# Side-chain chemistry at the interface of a minibinder and an ArsR family regulator

A surface that mixes nonpolar side chains with hydroxyl groups, charges and exposed backbone poses a problem of compensation. A binder gains by covering the nonpolar parts, but each polar group it buries gives up water and needs a new partner. The site considered here, on an ArsR family transcriptional regulator from Pseudomonadota, is such a surface, built from helix, strand and loop. A 90-residue minibinder meets it with two helices.

Target sequence: MMLDRIDIEIIRLLQNNGRLSNKQIAAEVGLAPSSVHERMKRLRENGVLTGTHAEVDLASLGIGLEALFMIELAKHGRSTVDRFMDDMLEIPEVRSAHLITGRYDLVIHVVVHDTRHLKNLALDQFTNRPGVTRIETSIIYDTRVNHQLPDLRNRTPQ

Starting binder sequence: SEAADEKMAKIILDLLELQVAQQYILAGKIRAKKIGEAEKEAQLEDLRKDFIRRLEGAESFGARMLAERPELVAQITAKRKEMVAKVRAN

Modelled complex:
């Protein structure tokens, strides 16, 4: 799918504020609202815009701590890894799971209430789980997020 | 602030204890393997070294972030020494 500069600006605007209306976007990019409507429809239909999600204050939900688990698994095949990944996402505290190369096989991002919750989660759901041979726990002390994705389609080698 | 520094120190102290609990569980898995005793001891020693590095890393983080609170750093160092002794004994 070929994205033009206006498509990219629409995406950038929505990544910054997902509540913008077609009229608001049209005003920002200098188009008629009907033209924005057609572009939005195409972006959704072609799978470029995959959804919208609310941003929620973690503390308001009693989330006082975040952590990463770096996990090494015993010798495994692809189907075992796929099942493990699916199982991870069924755990309510898990925000994301990443299959990676290197010393560890997985990076799991979790949210918890406090260190007691972290300990119980880490031991009961990860460290004790069959197949886990190593686990490193890192506390996320601070998080900074850039919500806008770069357009890397025109990146040239230097 | 003093309260934020004290919270960081408590989290680090709790992390050190968690790391030892994790090492104990993983050491138990190694001991349960059907492998030769020499290989088992090599894997246990590798696990000890791995977790000692992690305990020292958490202490180093605390020393850098709490440099203006030497009493809190001293608490973290004391705890790290206790936890390293537990890892080495297991």
């Amino acid at each position: 799918m070929m994205l033009d500069r206006i498509d990219i600006e629409i995406i950038r605007l929505l990544q910054n504020n997902g509540r913008l209306s077609n009229k608001q976007i049209a005003a920002e990019v200098g188009l008629a609202p009907s033209s924005v409507h057609e572009r939005m429809k195409r972006l959704r239909e072609n799978g470029v815009l995959t959804g919208t999600h609310a941003e929620v204050d973690l503390a308001s939900l009693g989330i006082g701590l975040e952590a990463l688990f770096m996990i090494e698994l015993a010798k495994h095949g692809r189907s075992t890894v796929d099942r493990f990944m699916d199982d991870m996402l069924e755990i309510p505290e898990v925000r994301s799971a990443h299959l990676i190369t290197g010393r560890y096989d997985l990076v799991i991002h979790v949210v918890v209430h406090d260190t007691r919750h972290l300990k119980n989660l880490a031991l009961d759901q990860f460290t004790n789980r069959p197949g886990v041979t190593r686990i490193e726990t890192s506390i996320i002390y601070d998080t900074r997020v850039n919500h806008q994705l770069p357009d890397l389609r025109n990146r040239t080698p230097q | 602030s003093e309260a934020a520094d004290e919270k960081m120190a408590k989290i680090i102290l709790d992390l050190l204890e968690l790391q030892v609990a994790q090492q104990y569980i993983l050491a138990g898995k190694i001991r349960a393997k059907k492998i030769g005793e020499a290989e088992k001891e090599a894997q246990l020693e590798d696990l000890r070294k791995d977790f000692i590095r992690r305990l020292e890393g958490a202490e180093s983080f605390g020393a850098r972030m709490l440099a203006e609170r030497p009493e809190l750093v001293a608490q973290i160092t004391a705890k790290r020494k206790e936890m390293v002794a537990k890892v080495r004994a297991n």

Nothing here is measured: the structures and the effects on binding are all computed predictions. Each mutant carries one substitution and is compared with the parent, meaning the best design up to that point. Substitutions always refer to the binder.

## The edges of the interface

For F61W, in helix 2, the prediction is that binding holds. The binder's Phe61 rests against the target's Tyr141, and tryptophan does the same, so the position appears to have room for a larger aromatic ring. The binder's Leu18 loses contact with the target's Thr137 at no evident cost. The parent is unchanged.

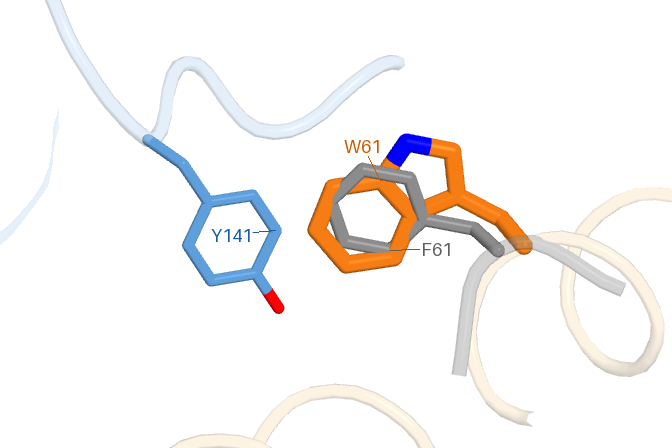
F61W beside the target's Tyr141, with the old side chain in gray, the new one in orange and target residues in blue. These views use one predicted model apiece and draw its polar contacts as dashes; the text follows the consensus of the predictions, so the two can differ.

The K29E mutant, altered in helix 1, is expected to bind far less avidly than the parent. The binder's Lys29 hydrogen-bonds to the target's backbone at Thr127, Arg129 and Val132, whereas glutamate only grazes Thr127, Asn128 and Val132. A lysine ammonium group is well suited to donating hydrogen bonds to backbone carbonyl oxygens. A carboxylate cannot do so and would be repelled by them, which probably accounts for the large loss. Lys29 stays.

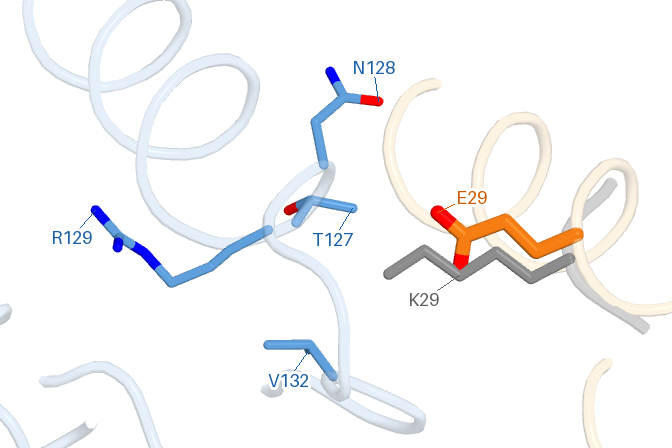
K29E with the target's Thr127, Asn128, Arg129 and Val132.

Applied to the parent, I11E is predicted to favor binding. Ile11, in the binder's helix 1, lies against the target's Leu65, Thr115 and Ile139. Glutamate keeps the contact with Thr115, gives up the other two and forms a hydrogen bond to Tyr141. A carboxylate is a good acceptor for a tyrosine hydroxyl, and this polar pairing seems to be worth more than the nonpolar contact it replaces. The I11E mutant becomes the parent.

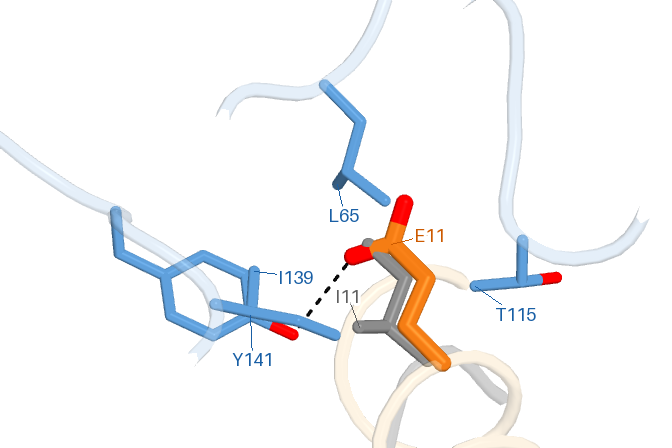
I11E among the target's Leu65, Thr115, Ile139 and Tyr141.

With I12W, at the next position along the helix, modelled binding worsens sharply. Isoleucine and tryptophan both make only glancing contact with the target's Tyr141, but the mutant loses the hydrogen bond between that tyrosine and the binder's Glu11. The bulky indole may disturb its neighbor's geometry while offering nothing in return. Ile12 is retained.

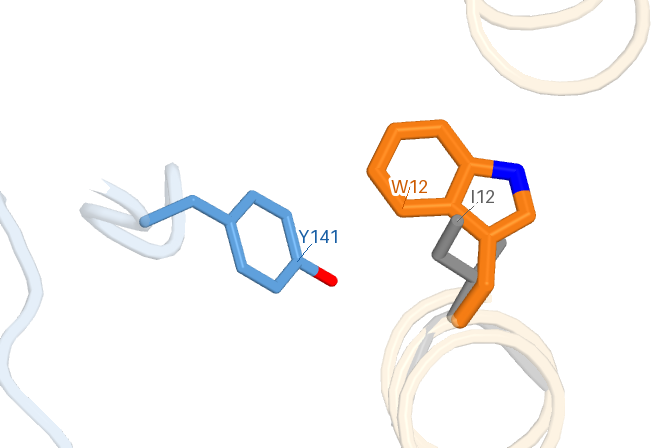
I12W near the target's Tyr141.

## Along the target's strand

The Q19T mutant is expected to bind about as well as the parent. Gln19, in the binder's helix 1, only brushes the target's Thr137, and the shorter threonine makes no lasting contact. So marginal a position presumably has little to lose, and the substitution is not carried forward.

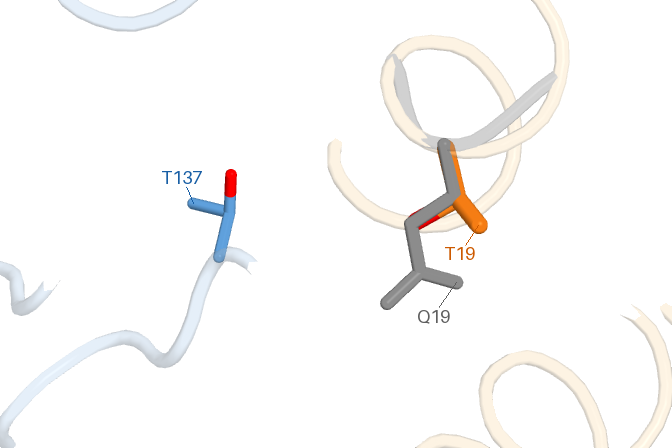
Q19T near the target's Thr137.

Introduced into helix 1, L26H disfavors binding in the prediction. The binder's Leu26 covers the target's Thr127, Thr133 and Arg134. Histidine keeps the latter two and adds a hydrogen bond to the backbone of Thr133, but leaves Thr127. Elsewhere, the binder's Arg53 gains a salt bridge to the target's Glu136, while the binder's Leu18 and Ile25 part from the target's Leu118 and Asn128, respectively. The hydrogen bond from the binder's Gln22 to the target's Thr137 also goes. The new polar contacts apparently do not repay a poorer fit along the helix, and Leu26 stays.

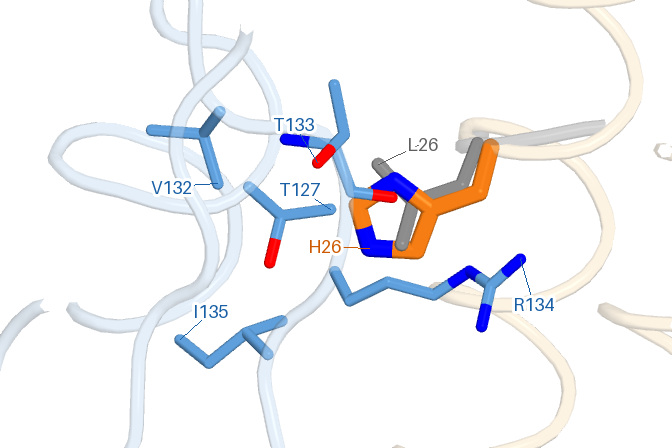
L26H with the target's Thr127 and the segment from Val132 to Ile135.

In the case of R53K, in helix 2, computed binding holds steady. The binder's Arg53 sits near the like charge of the target's Arg103, while lysine has no persistent partner on the target. Losing that proximity brings no detectable benefit, perhaps because solvent already screens the two charges. The parent keeps its arginine.

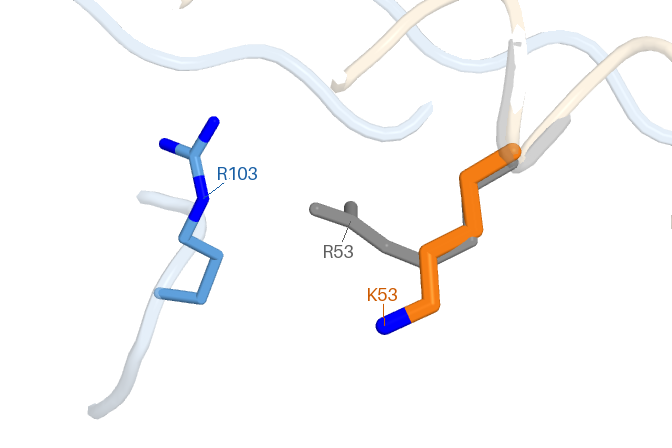
R53K near the target's Arg103.

The F61L mutant is predicted to bind much more weakly than the parent. Leucine still touches the target's Tyr141, as phenylalanine does, so the contacts alone do not explain the loss. Since tryptophan is tolerated here, a reasonable inference is that the tyrosine needs a broad aromatic face, which a smaller aliphatic side chain cannot supply. Phe61 remains.

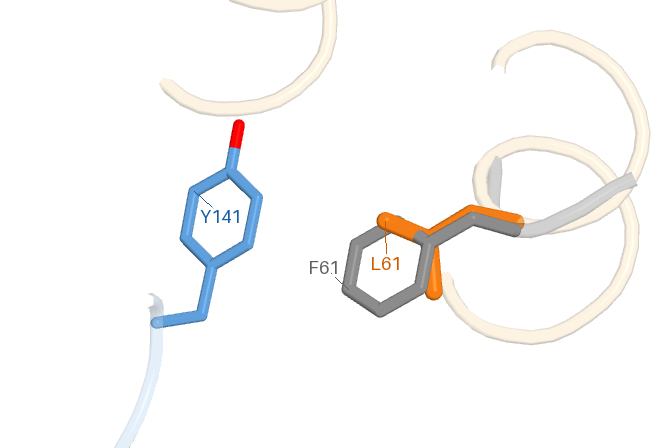
F61L beside the target's Tyr141.

Placed in helix 1, L15K is predicted to disfavor binding strongly. The binder's Leu15 sits against the target's Thr137 and Ile139. Lysine still reaches Ile139, but trades the close packing with Thr137 for a hydrogen bond to that residue's backbone. One such bond is probably poor compensation for losing the fit and drawing a charge out of water into a largely nonpolar setting. The substitution is discarded.

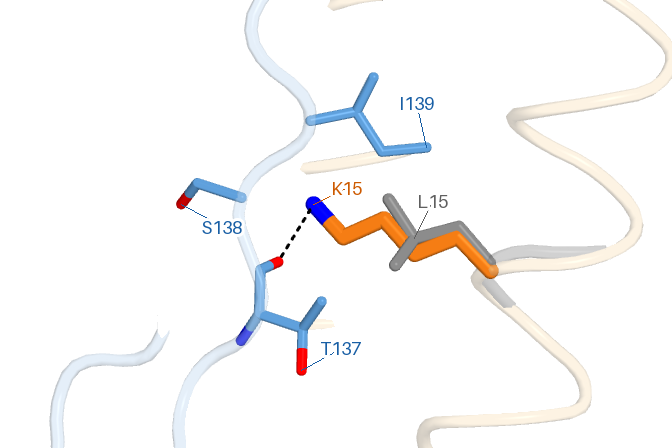
L15K against the target's Thr137, Ser138 and Ile139.

For L15M, at the same position, predicted binding worsens, though less severely than with lysine. Methionine keeps the contact with the target's Ile139 but not with Thr137, and the binder's Leu18 loses the target's Leu118. Because methionine is nonpolar, charge cannot be the whole difficulty here. Neither unbranched replacement nestles against Thr137, which suggests that the branched shape of leucine matters. Leu15 is kept.

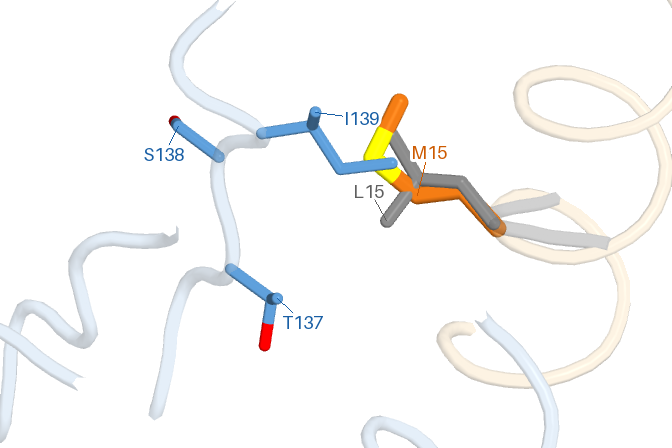
L15M against the target's Thr137, Ser138 and Ile139.

## Helix 2 and the middle of helix 1

The R54Q mutant is predicted to bind more avidly than the parent. Arg54, in the binder's helix 2, hydrogen-bonds to the target's Tyr104 and lies against Glu136, but it also brings a positive charge close to Arg103. Glutamine stays against Glu136 and hydrogen-bonds to the backbone of Ile135 in place of Tyr104, while the binder's Arg53 gains a salt bridge to Glu136. The improvement plausibly comes from removing the repulsion while giving the strand a neutral polar partner. The parent is now I11E/R54Q.

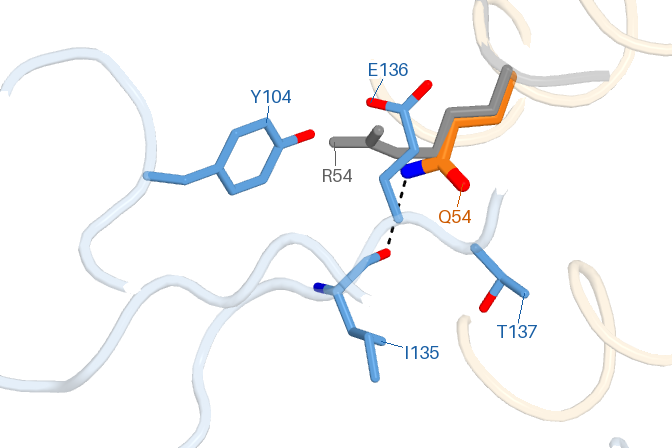
R54Q with the target's Tyr104, Ile135, Glu136 and Thr137.

Applied to this parent, L18F is expected to disfavor binding. Leu18, in the middle of the binder's helix 1, bridges the target's helix and strand, touching Leu118, Lys119, Ala122, Leu123 and Thr137. Phenylalanine loses Ala122 and Leu123. The binder's Gln22 picks up a contact with Leu123 but forfeits its hydrogen bond to Thr137. The flat, rigid ring seems to fit this hollow less well than leucine despite its greater size, and it is not adopted.

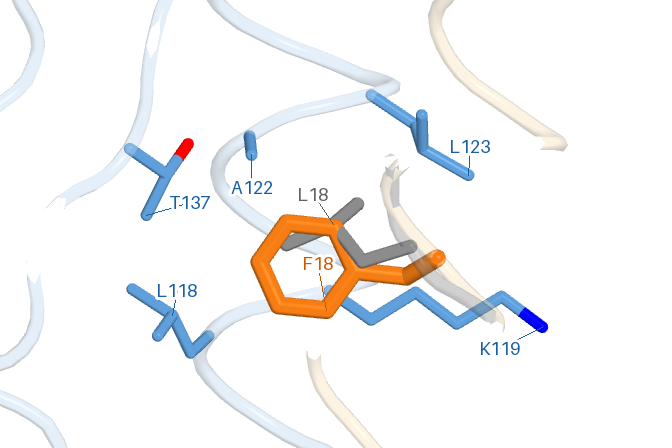
L18F among the target's Leu118, Lys119, Ala122, Leu123 and Thr137.

With R53Q, the prediction is that binding holds. In the present parent, the binder's Arg53 forms a salt bridge with the target's Glu136, and glutamine replaces it with no stable contact. Ion pairs near solvent often yield little net energy, because both partners are well hydrated when apart, and that may be the case here. The parent stands.

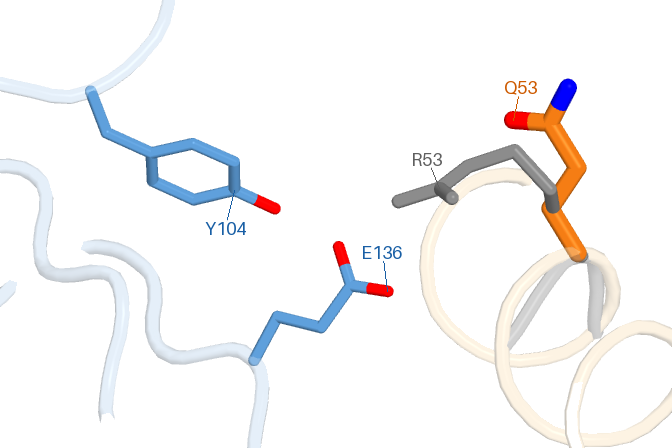
R53Q near the target's Tyr104 and Glu136.

The R53T mutant is expected to bind about as well as the parent. Threonine likewise gives up the salt bridge to the target's Glu136 and finds no other partner. With lysine, glutamine and threonine each tolerated, position 53 appears to contribute little, and the bridge is unlikely to be the main source of the gain from R54Q. Arg53 is left in place.

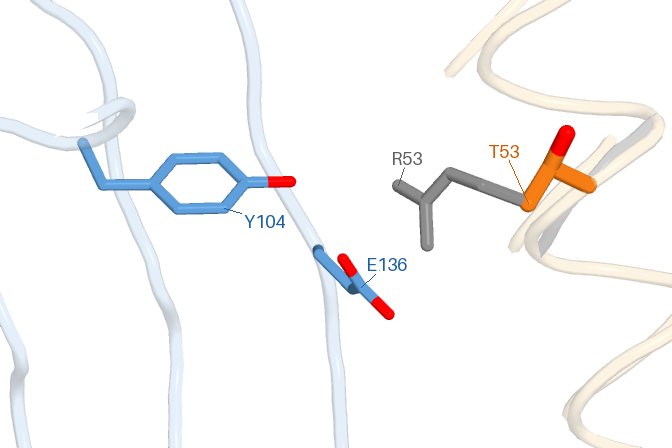
R53T near the target's Tyr104 and Glu136.

Made in helix 2, K49A is binding-neutral in the prediction. Neither lysine nor alanine engages the target consistently. The neighboring Asp50 of the binder loses its salt bridge to the target's Arg103 without evident penalty, which suggests that this ion pair is also dispensable. The substitution is not taken up.

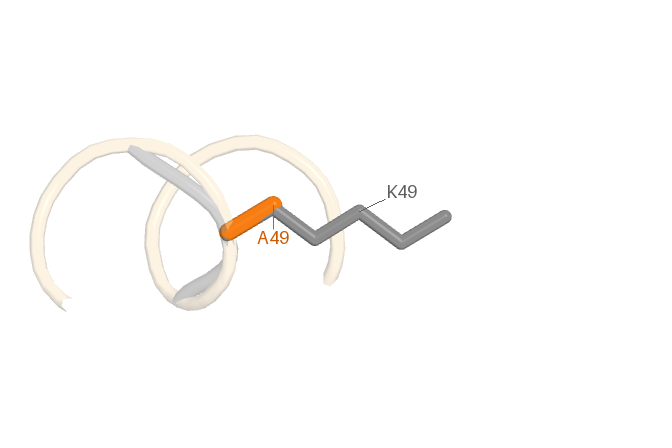
K49A, with no target residue close enough to be drawn.

## What the target asks of a binder

The best design overall is I11E/R54Q. It is predicted to bind far better than the starting design, and its interface is modelled with confidence.

Final binder sequence: SEAADEKMAKEILDLLELQVAQQYILAGKIRAKKIGEAEKEAQLEDLRKDFIRQLEGAESFGARMLAERPELVAQITAKRKEMVAKVRAN

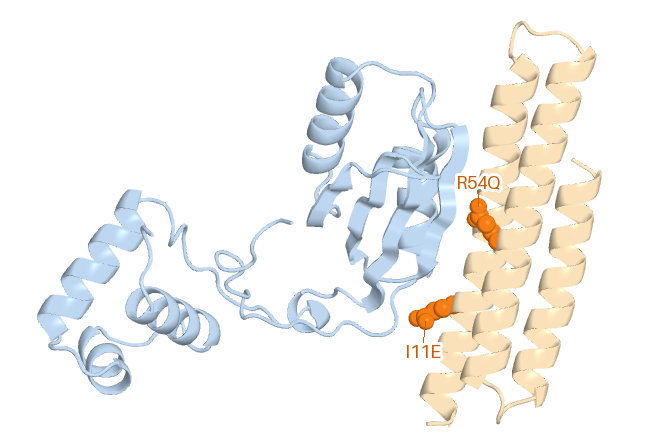
The final complex, with the target in pale blue, the binder in pale orange and the side chains that differ from the start as orange spheres.

The predictions favor a helix 1 that presents leucine at positions 15, 18 and 26, fitted to the target's surface from Ile139 and Thr137, across Leu118 to Leu123, and on to Thr127 and Arg134. At one end they favor lysine at position 29, donating hydrogen bonds to the target's backbone at Thr127, Arg129 and Val132. At the other, the target's Tyr141 is best served by glutamate at position 11 and an aromatic ring at position 61. Position 54 does better with glutamine, which pairs with the backbone of the target's Ile135, than with arginine beside the target's Arg103.

The binder's positions 19, 49 and 53 tolerate the changes tried. Its Met8, Asp14, Ala21, Gln22, Ile25, Leu47 and Asp50 also contact the target but are never substituted, so their preferences remain unknown.

The changes to avoid, on these predictions, are a negative charge at position 29, a bulky ring at 12 or 18, leucine in place of the ring at 61, a charged or unbranched side chain at 15, and histidine at 26. A new hydrogen bond appears to help where it suits the local geometry, but not where it costs the close fit of the central leucines.